Interviewer: What is the target, and where does the binder sit?

Designer: It is the pilus assembly protein PilZ from unclassified Candidatus Omnitrophota. An antibody Fv lies across its strands and adjoining loops, reaching a helix. All structures and binding effects here are a prediction model's presumably sensible guesses, not measurements.

Interviewer: The target sequence is: MAQERREFHRVPQQFEVQYRLAGQMAASWHPAVTLNLSAAGVRMATDESLENDASVELKLQLPNSPQPLVVHGRVIWSQLQASGVCEIGVAFVDQSPEQQLHLDTLVQFLRKNV

The starting Fv, numbered sequentially along each chain, is: VH: QVQLVQSGAEVKKPGSSVKVSCKASGGTSIRGLSSWVRQAPGQGLEWMGWINTRNGKTNYAQKFQGRVIITADESSNTAYMELNSLKSEDTAVYYCAKPDFGPPTFGRGTAAGNGLIWGQGTMVTVSS VL: DIVLTQTPLSLPVSLGDQASISCRSSQSLLDRFGENYLHWYLQKPGQSPKLLIYKASNRASGVPDRFSGSGSGTDFTLKISRVEAEDLGVYFCSQDYGSASITFGAGTKLELK

Structure prediction before any mutation:
């Protein structure tokens, strides 16, 4: 079934995600937009940089559910551009099998609904 | 829908200053990054600088360093660009612009992250 | 500052023609992850610029398929496969590579013969 390894397809479509630093109980969600997304991680754009290895939560809207998917991630890199926009690479971490299925489903939905 | 609405046209004398406003509306916050670009009549685009209100950082193009001040007031949802010591070559349309981090519709949003949503422009004429 | 040189500066066409616009950068705009920080805008008369292509080859939302971007590093091309009347105006390339400054090409005026 797992045929060897999972392939992580990255979709280039834009959509809004929200993020915050993990462990900030009163923290507001901040907007970002995906540049690409896979079941293993996201490259996103926002207007602040994050420290490498920072723990974050990401809130992903699901296409046919009123409940968002919240996943944990670790910041792999953050890069400020001349425009002032920051691009951030985030690896998803510690997802349950159910969360992984939701991520896979979201990625497939985005591929079909370009 | 994101809208950036700028203040009206101005006529200024050399040596004076101008302060152009840019109000975000349509559910958009001025919070975060705001950029300013100008275009002299019949000429190309020229980046002036940006402000990021999340950390207070500014970045001004070398040409305008010392003459431009970019600020923002989150309570009024408005950014400002002030250009001092005006000269006739400062005659231009001045644009504010913001990255669009708002919610795109799948396959129908504006460009994310590296694109800008532009205000309508403000003509500033500097003449004696 | 990174200099962007557009050619041609004026491009007269007939409707239905192909059009090709070049943008050359004085420095590579390619990052370590394979992304090019080169963008294309169209400014129609009396309007503010509107994004067409971001990161060299990605069409912005709502931009017709007849627009395509290509290139990497220092040499970039915008192509219009079949020019329509609403495509007339001035095309600018821009770059925001690194943290220094944003620059624009001088523009290419696409106009009827």
């Amino acid at each position: 079934m797992a045929q060897e390894r999972r392939e992580f397809h990255r979709v280039p479509q834009q959509f809004e995600v929200q993020y915050r630093l993990a462990g900030q109980m009163a923290a507001s969600w901040h907007p970002a937009v995906t540049l690409n997304l896979s079941a293993a991680g996201v490259r996103m754009a926002t207007d602040e940089s994050l420290e490498n290895d920072a723990s974050v939560e990401l809130k992903l809207q699901l296409p046919n559910s009123p409940q968002p998917l919240v996943v944990h991630g670790r910041v792999i890199w953050s890069q400020l551009q001349a425009s002032g926009v920051c691009e951030i690479g985030v690896a998803f971490v510690d997802q349950s099998p159910e969360q992984q299925l939701h991520l896979d489903t979201l990625v497939q939905f985005l591929r079909k609904n370009v | 829908q994101v809208q950036l609405v700028q203040s009206g046209a101005e006529v200024k004398k050399p040596g004076s200053s101008v302060k152009v406003s840019c109000k975000a509306s349509g559910g958009t916050s001025i919070r975060g990054l705001s950029s300013w670009v100008r275009q002299a009549p019949g000429q190309g685009l020229e980046w002036m600088g940006w402000i990021n209100t999340r950390n207070g950082k500014t970045n001004y193009a070398q040409k305008f360093q010392g003459r431009v001040i970019i600020t923002a007031d989150e309570s009024s949802n408005t950014a400002y660009m002030e250009l001092n010591s005006l000269k006739s070559e400062d005659t231009a349309v001045y644009y504010c612009a913001k990255p669009d981090f708002g919610p795109p519709t799948f396959g129908r949003g504006t460009a994310a992250g590296n694109g800008l949503i532009w205000g309508q422009g403000t003509m500033v004429t500097v003449s004696s | 500052d990174i200099v962007l040189t557009q050619t041609p500066l004026s491009l007269p066409v007939s409707l239905g023609d192909q059009a090709s616009i070049s943008c050359r950068s004085s420095q590579s705009l390619l990052d370590r992850f394979g992304e090019n920080y080169l963008h294309w805008y169209l400014q129609k008369p009396g309007q503010s610029p509107k994004l067409l292509i971001y990161k060299a080859s990605n069409r912005a939302s709502g931009v017709p398929d007849r627009f395509s971007g290509s290139g990497s590093g220092t040499d970039f091309t915008l192509k219009i496969s079949r020019v329509e009347a609403e495509d007339l105006g001035v095309y600018f390339c821009s770059q925001d590579y690194g943290s220094a400054s944003i620059t624009f090409g001088a523009g290419t005026k696409l106009e009827l013969k």

What does heavy-chain Asn52→Asp do?

Designer: The asparagine, in CDR-H2, hydrogen-bonds to the backbone of target Asp47. The mutation is predicted to be harmful, so the starting design remains the running best. The variant has no reliable placement, perhaps because aspartate cannot donate a hydrogen bond and brings negative charge near Asp47.

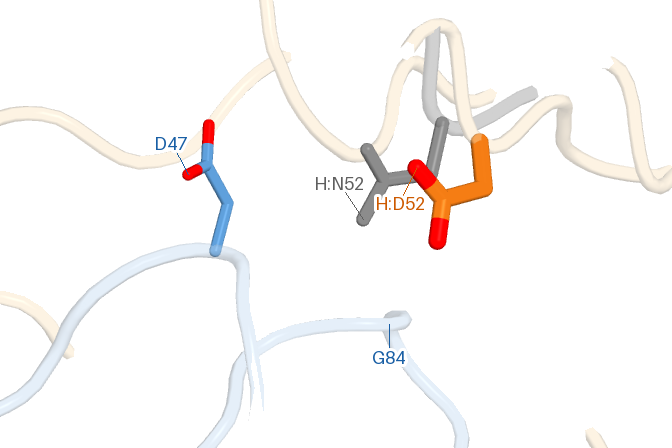
Heavy-chain Asn52→Asp is overlaid on the earlier pose, with the old side chain gray, the new one orange, and target Asp47 and Gly84 blue. In every panel, a dashed line is a polar contact in that particular model; the text follows the consensus of the predictions, so the two can differ.

Interviewer: And heavy-chain Lys57→Tyr?

Designer: This CDR-H2 lysine has no consistent target contact. Replacing it is predicted to be harmful, and lysine stays. The modelled pose becomes uncertain, and the contacts do not explain why.

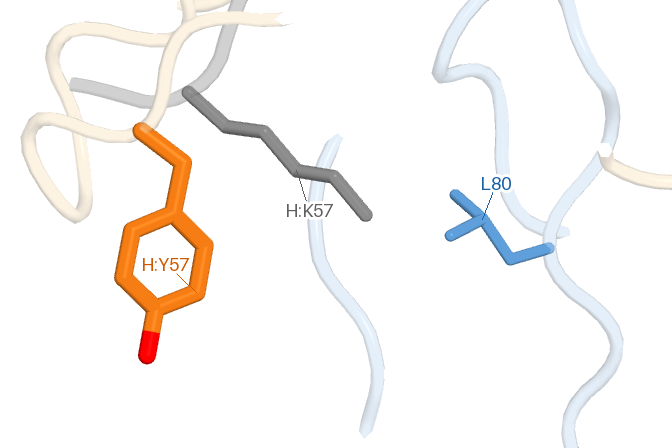
Heavy-chain Lys57→Tyr is shown with target Leu80.

Interviewer: What about heavy-chain Phe101→Ile, in CDR-H3?

Designer: The ring rests against target Val33, Ala45, Thr46 and Asp47. Isoleucine is predicted to be harmless but no improvement, so it is not kept. It contacts target Val85, while heavy-chain Pro104 gains target Val33. A bulky hydrophobic substitute apparently suffices.

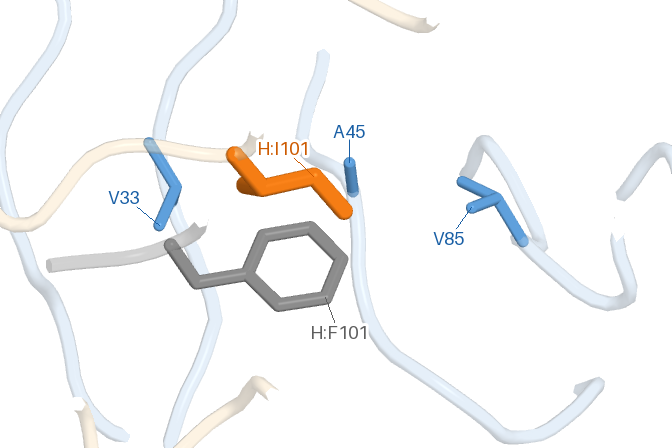
Heavy-chain Phe101→Ile appears with target Val33, Ala45 and Val85, the old binder overlaid on the new pose.

Interviewer: How does heavy-chain Gly102→Ser fare?

Designer: The glycine only grazes target Val33. Serine is predicted to be helpful and enters the running best. It makes no persistent target contact, so the benefit may come from restricting a flexible loop.

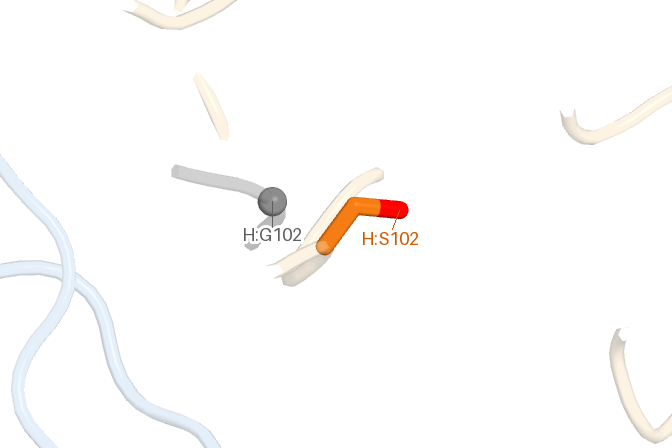
Heavy-chain Gly102→Ser is shown with no target residue close enough to draw.

Interviewer: On that background, what about heavy-chain Phe101→Val?

Designer: The ring now lies against target Ala45, Thr46, Asp47 and Val85. This variant is predicted to be very harmful and is dropped. Valine merely brushes target Val33 and is probably too short to cover the patch.

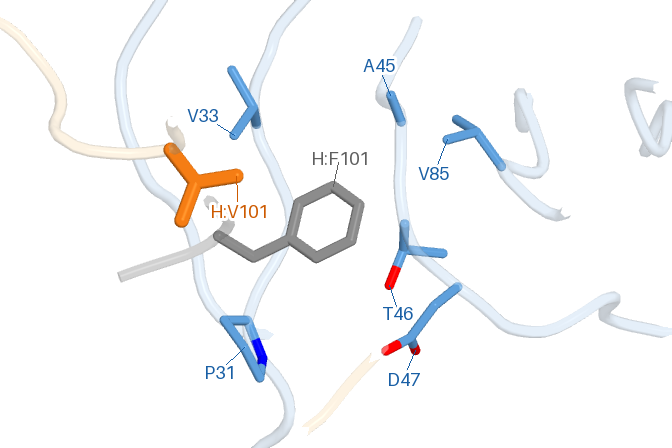
Heavy-chain Phe101→Val is shown with target Pro31, Val33, Ala45, Thr46, Asp47 and Val85.

Interviewer: And heavy-chain Phe101→Asn?

Designer: Starting from the same ring contacts, asparagine is predicted to be very harmful, so phenylalanine remains. No dependable pose emerges. A small polar amide presumably suits this largely nonpolar patch poorly.

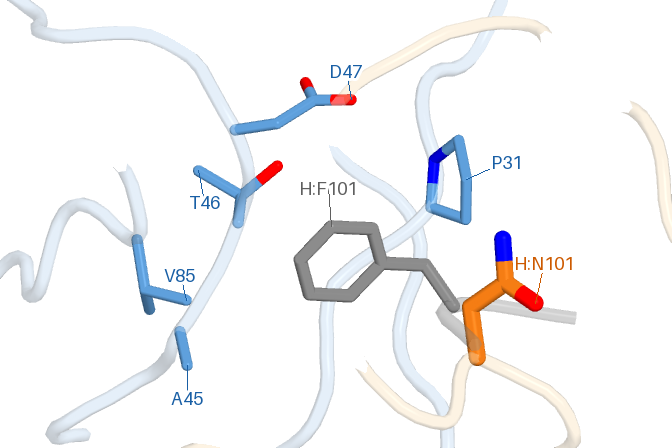
Heavy-chain Phe101→Asn appears with target Pro31, Ala45, Thr46, Asp47 and Val85.

Interviewer: What happens with light-chain Tyr37→Phe?

Designer: This CDR-L1 tyrosine hydrogen-bonds to target Arg43 and Glu87 and leans on Gln81 and Glu87. Removing its hydroxyl is predicted to be harmless, leaving the running best unchanged. Phenylalanine keeps the packing without the hydrogen bonds, suggesting that they add little.

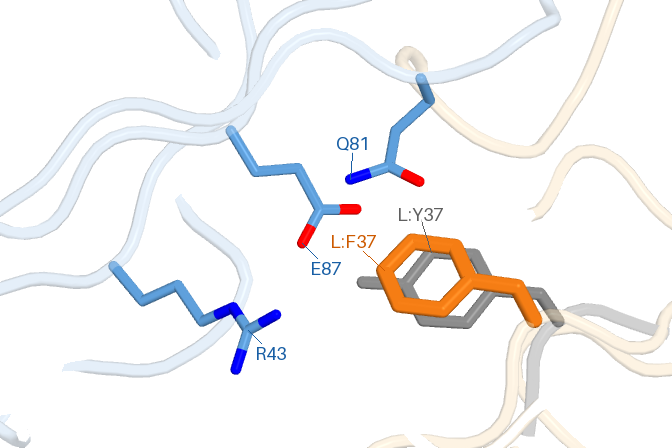
Light-chain Tyr37→Phe is shown with target Arg43, Gln81 and Glu87.

Interviewer: And light-chain Ile102→Leu, in CDR-L3?

Designer: Isoleucine touches target Ala82 and Ser83. The swap is predicted to be helpful and is carried forward. Leucine retains only Ser83, but light-chain Asp96 gains packing against target Ala82, and heavy-chain Pro103 against target Phe15 and Val33. Light-chain Asp31 also no longer sits near the like-charged target Glu87. The different branching may let the whole interface settle better.

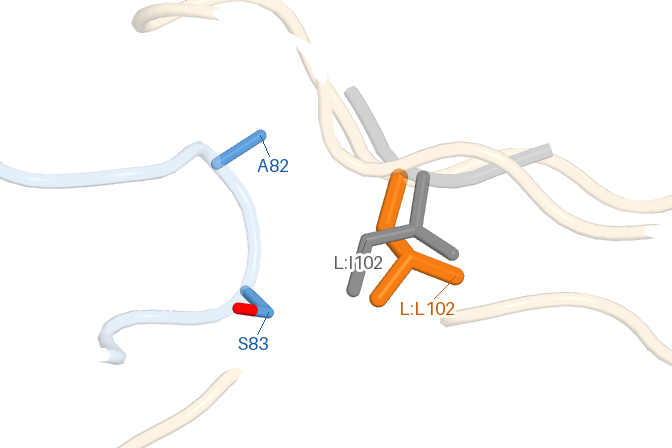
Light-chain Ile102→Leu appears with target Ala82 and Ser83.

Interviewer: What does light-chain Gly98→Gln do?

Designer: The glycine forms a backbone-to-backbone hydrogen bond with target Ala82. Glutamine is predicted to be harmless, with no gain, and is not adopted here. It meets target Gln79, and light-chain Tyr97 takes over the backbone bond. Lost packing against target Pro31, Ala82 and Ser83 may offset the new contact.

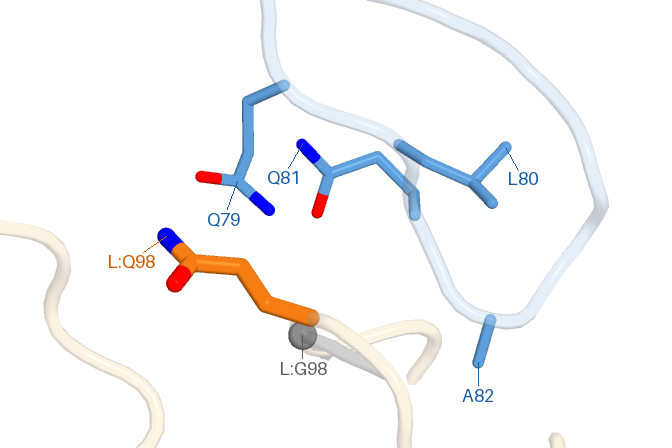
Light-chain Gly98→Gln is shown with target Gln79, Leu80, Gln81 and Ala82.

Interviewer: How about light-chain Phe33→Glu?

Designer: This CDR-L1 ring lies against target Arg43 and Trp77. The prediction is a harmless change, so the running best stands. Glutamate only skims Arg43, and light-chain Asp96 loses its packing with target Ala82. The ring seems dispensable.

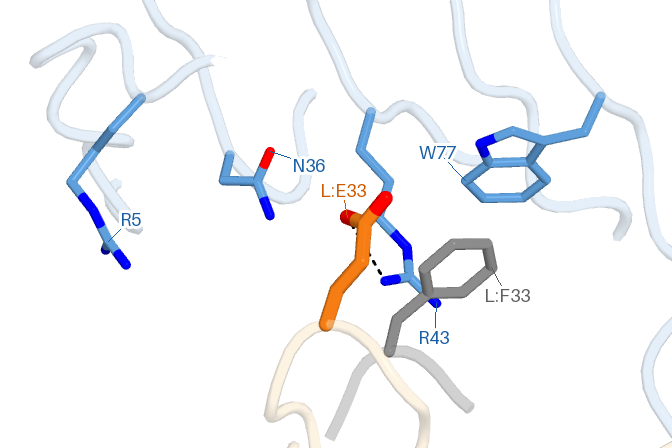
Light-chain Phe33→Glu appears with target Arg5, Asn36, Arg43 and Trp77.

Interviewer: And heavy-chain Pro104→Gly?

Designer: This CDR-H3 proline has only glancing contact with target Phe15. Glycine is predicted to be harmful and is discarded. It brushes target Gln14 and Phe15, and heavy-chain Phe106 gains contact with Phe15. Those contacts do not explain the loss, but greater loop flexibility might.

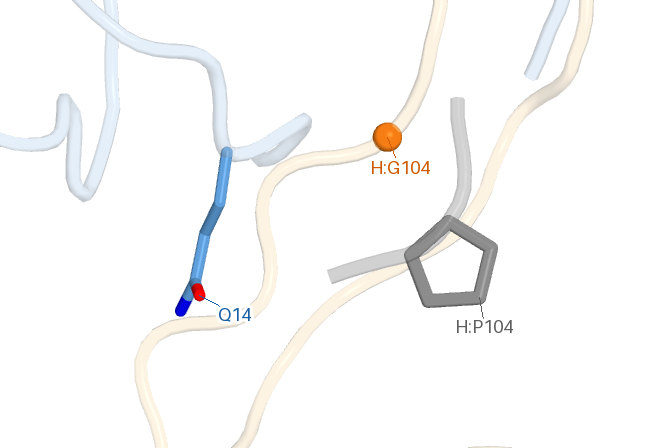
Heavy-chain Pro104→Gly is shown with target Gln14, the old binder overlaid on the new pose.

Interviewer: What about heavy-chain Asn55→Met/light-chain Gly98→Gln?

Designer: The asparagine, in CDR-H2, has no stable target contact, and the glycine has its backbone bond to target Ala82. Together the mutations are predicted to be helpful, and both join the running best. Methionine lies against target Glu48 and Cys86, while glutamine touches and hydrogen-bonds to target Gln79. Since glutamine alone changes little, methionine's longer, nonpolar reach probably matters, either alone or in combination.

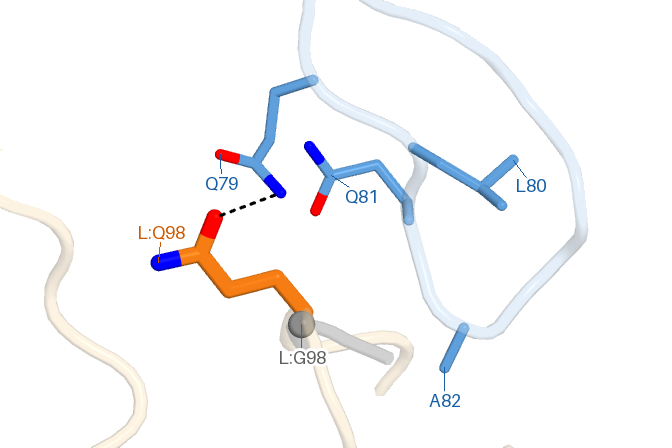
Light-chain Gly98→Gln, one of the paired mutations, appears with target Gln79, Leu80, Gln81 and Ala82.

Interviewer: How does heavy-chain Pro103→Thr fare?

Designer: The proline sits against target Phe15, Glu16 and Val33. Threonine is predicted to be harmless, without earning a place. It keeps Phe15 and Glu16, while light-chain Tyr54 loses its hydrogen bond to target Gln14. A similarly compact side chain seems adequate here.

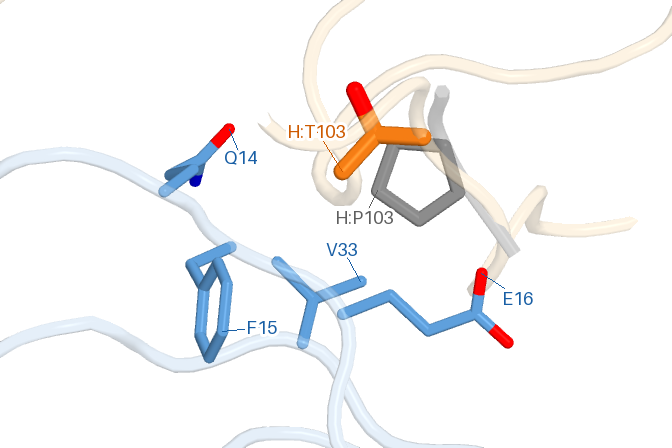
Heavy-chain Pro103→Thr is shown with target Gln14, Phe15, Glu16 and Val33.

Interviewer: And heavy-chain Phe101→Glu?

Designer: In the running best, the ring spans target Pro31, Val33, Ala45, Thr46, Asp47 and Val85. The mutation is predicted to be very harmful and is rejected. The variant cannot be placed with confidence, plausibly because it would bury a negative charge among nonpolar groups beside Asp47.

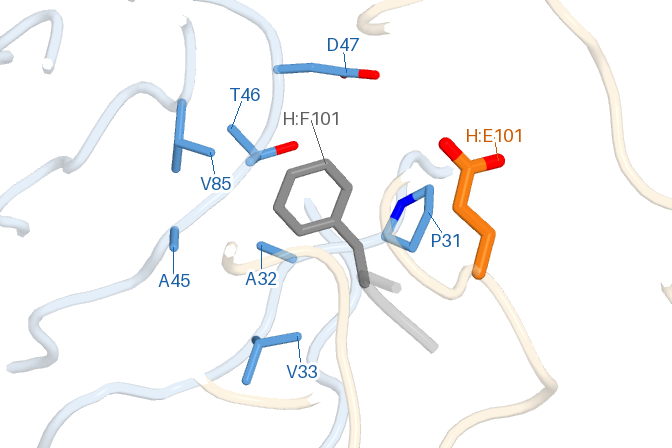
Heavy-chain Phe101→Glu is overlaid on the earlier pose, with target residues including Val33, Ala45, Asp47 and Val85.

Interviewer: What happens with heavy-chain Arg54→Tyr?

Designer: This CDR-H2 arginine hydrogen-bonds to target His30 and forms salt bridges with Asp47 and Glu48. Tyrosine is predicted to be harmless but no better, so arginine stays. The ring rests against both acidic residues, and heavy-chain Phe101 gains target Ala32. Packing may compensate for the lost charge pairing.

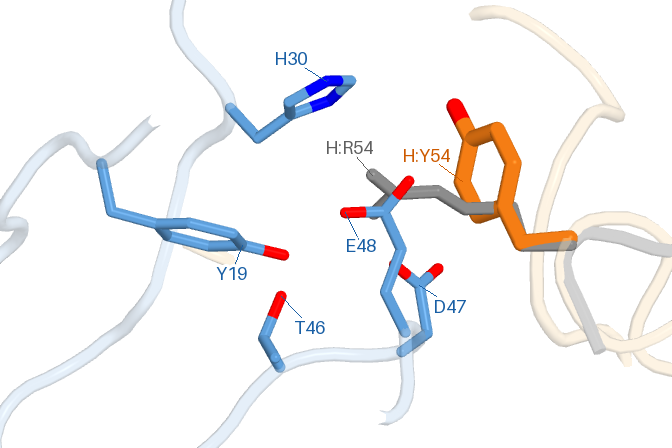
Heavy-chain Arg54→Tyr appears with target Tyr19, His30, Thr46, Asp47 and Glu48.

Interviewer: And light-chain Tyr97→Asn?

Designer: This CDR-L3 tyrosine hardly reaches target Gln81 and Ala82. Its replacement is predicted to be harmless, and the running best is unchanged. Asparagine bonds to Ala82 backbone to backbone, which suggests the side chain matters little.

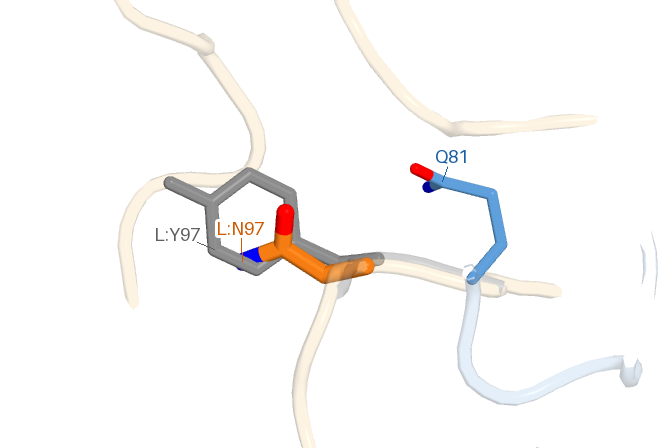
Light-chain Tyr97→Asn is shown with target Gln81.

Interviewer: Which design is best overall?

Designer: It carries heavy-chain Asn55→Met/Gly102→Ser and light-chain Gly98→Gln/Ile102→Leu. It is predicted to be far better than the start, with moderate confidence in the modelled interface.

Its sequence is: VH: QVQLVQSGAEVKKPGSSVKVSCKASGGTSIRGLSSWVRQAPGQGLEWMGWINTRMGKTNYAQKFQGRVIITADESSNTAYMELNSLKSEDTAVYYCAKPDFSPPTFGRGTAAGNGLIWGQGTMVTVSS VL: DIVLTQTPLSLPVSLGDQASISCRSSQSLLDRFGENYLHWYLQKPGQSPKLLIYKASNRASGVPDRFSGSGSGTDFTLKISRVEAEDLGVYFCSQDYQSASLTFGAGTKLELK

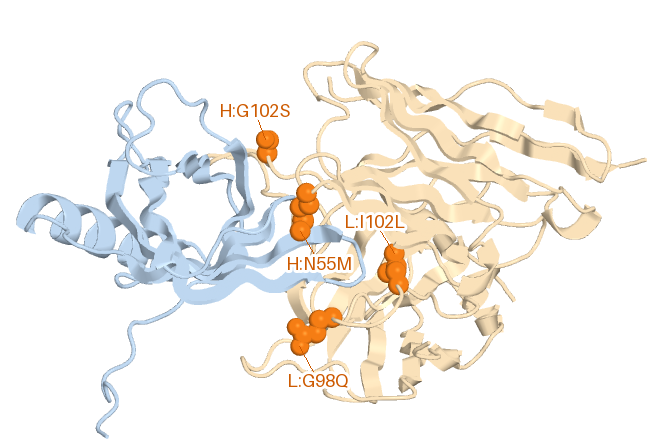
The final complex shows the target in pale blue and the binder in pale orange, with side chains that differ from the start as orange spheres.

Interviewer: What does this target want from a binder?

Designer: The predictions favor a bulky hydrophobic residue at heavy-chain 101, over the patch around target Val33, Ala45 and Val85. Phenylalanine or isoleucine serves. Further along that loop they favor serine at 102 and proline at 104 over glycine, possibly for rigidity.

Near target Asp47 and Glu48, they favor heavy-chain Asn52 and accept arginine or tyrosine at heavy-chain 54. Heavy-chain Met55 is favored together with light-chain Gln98, as is light-chain Leu102 near target Ser83.

Heavy-chain Leu33 and Trp50 and light-chain Asp96 hold the target's Ala82 to Val85 stretch, and heavy-chain Phe106 covers target Leu106, Phe109 and Leu110, though no variant tests them. Light-chain 33, 37 and 97 and heavy-chain 103 tolerate the substitutions tried.

In the heavy chain, the predictions argue against a small, polar or acidic residue at 101, aspartate at 52, tyrosine at 57 and glycine at 104.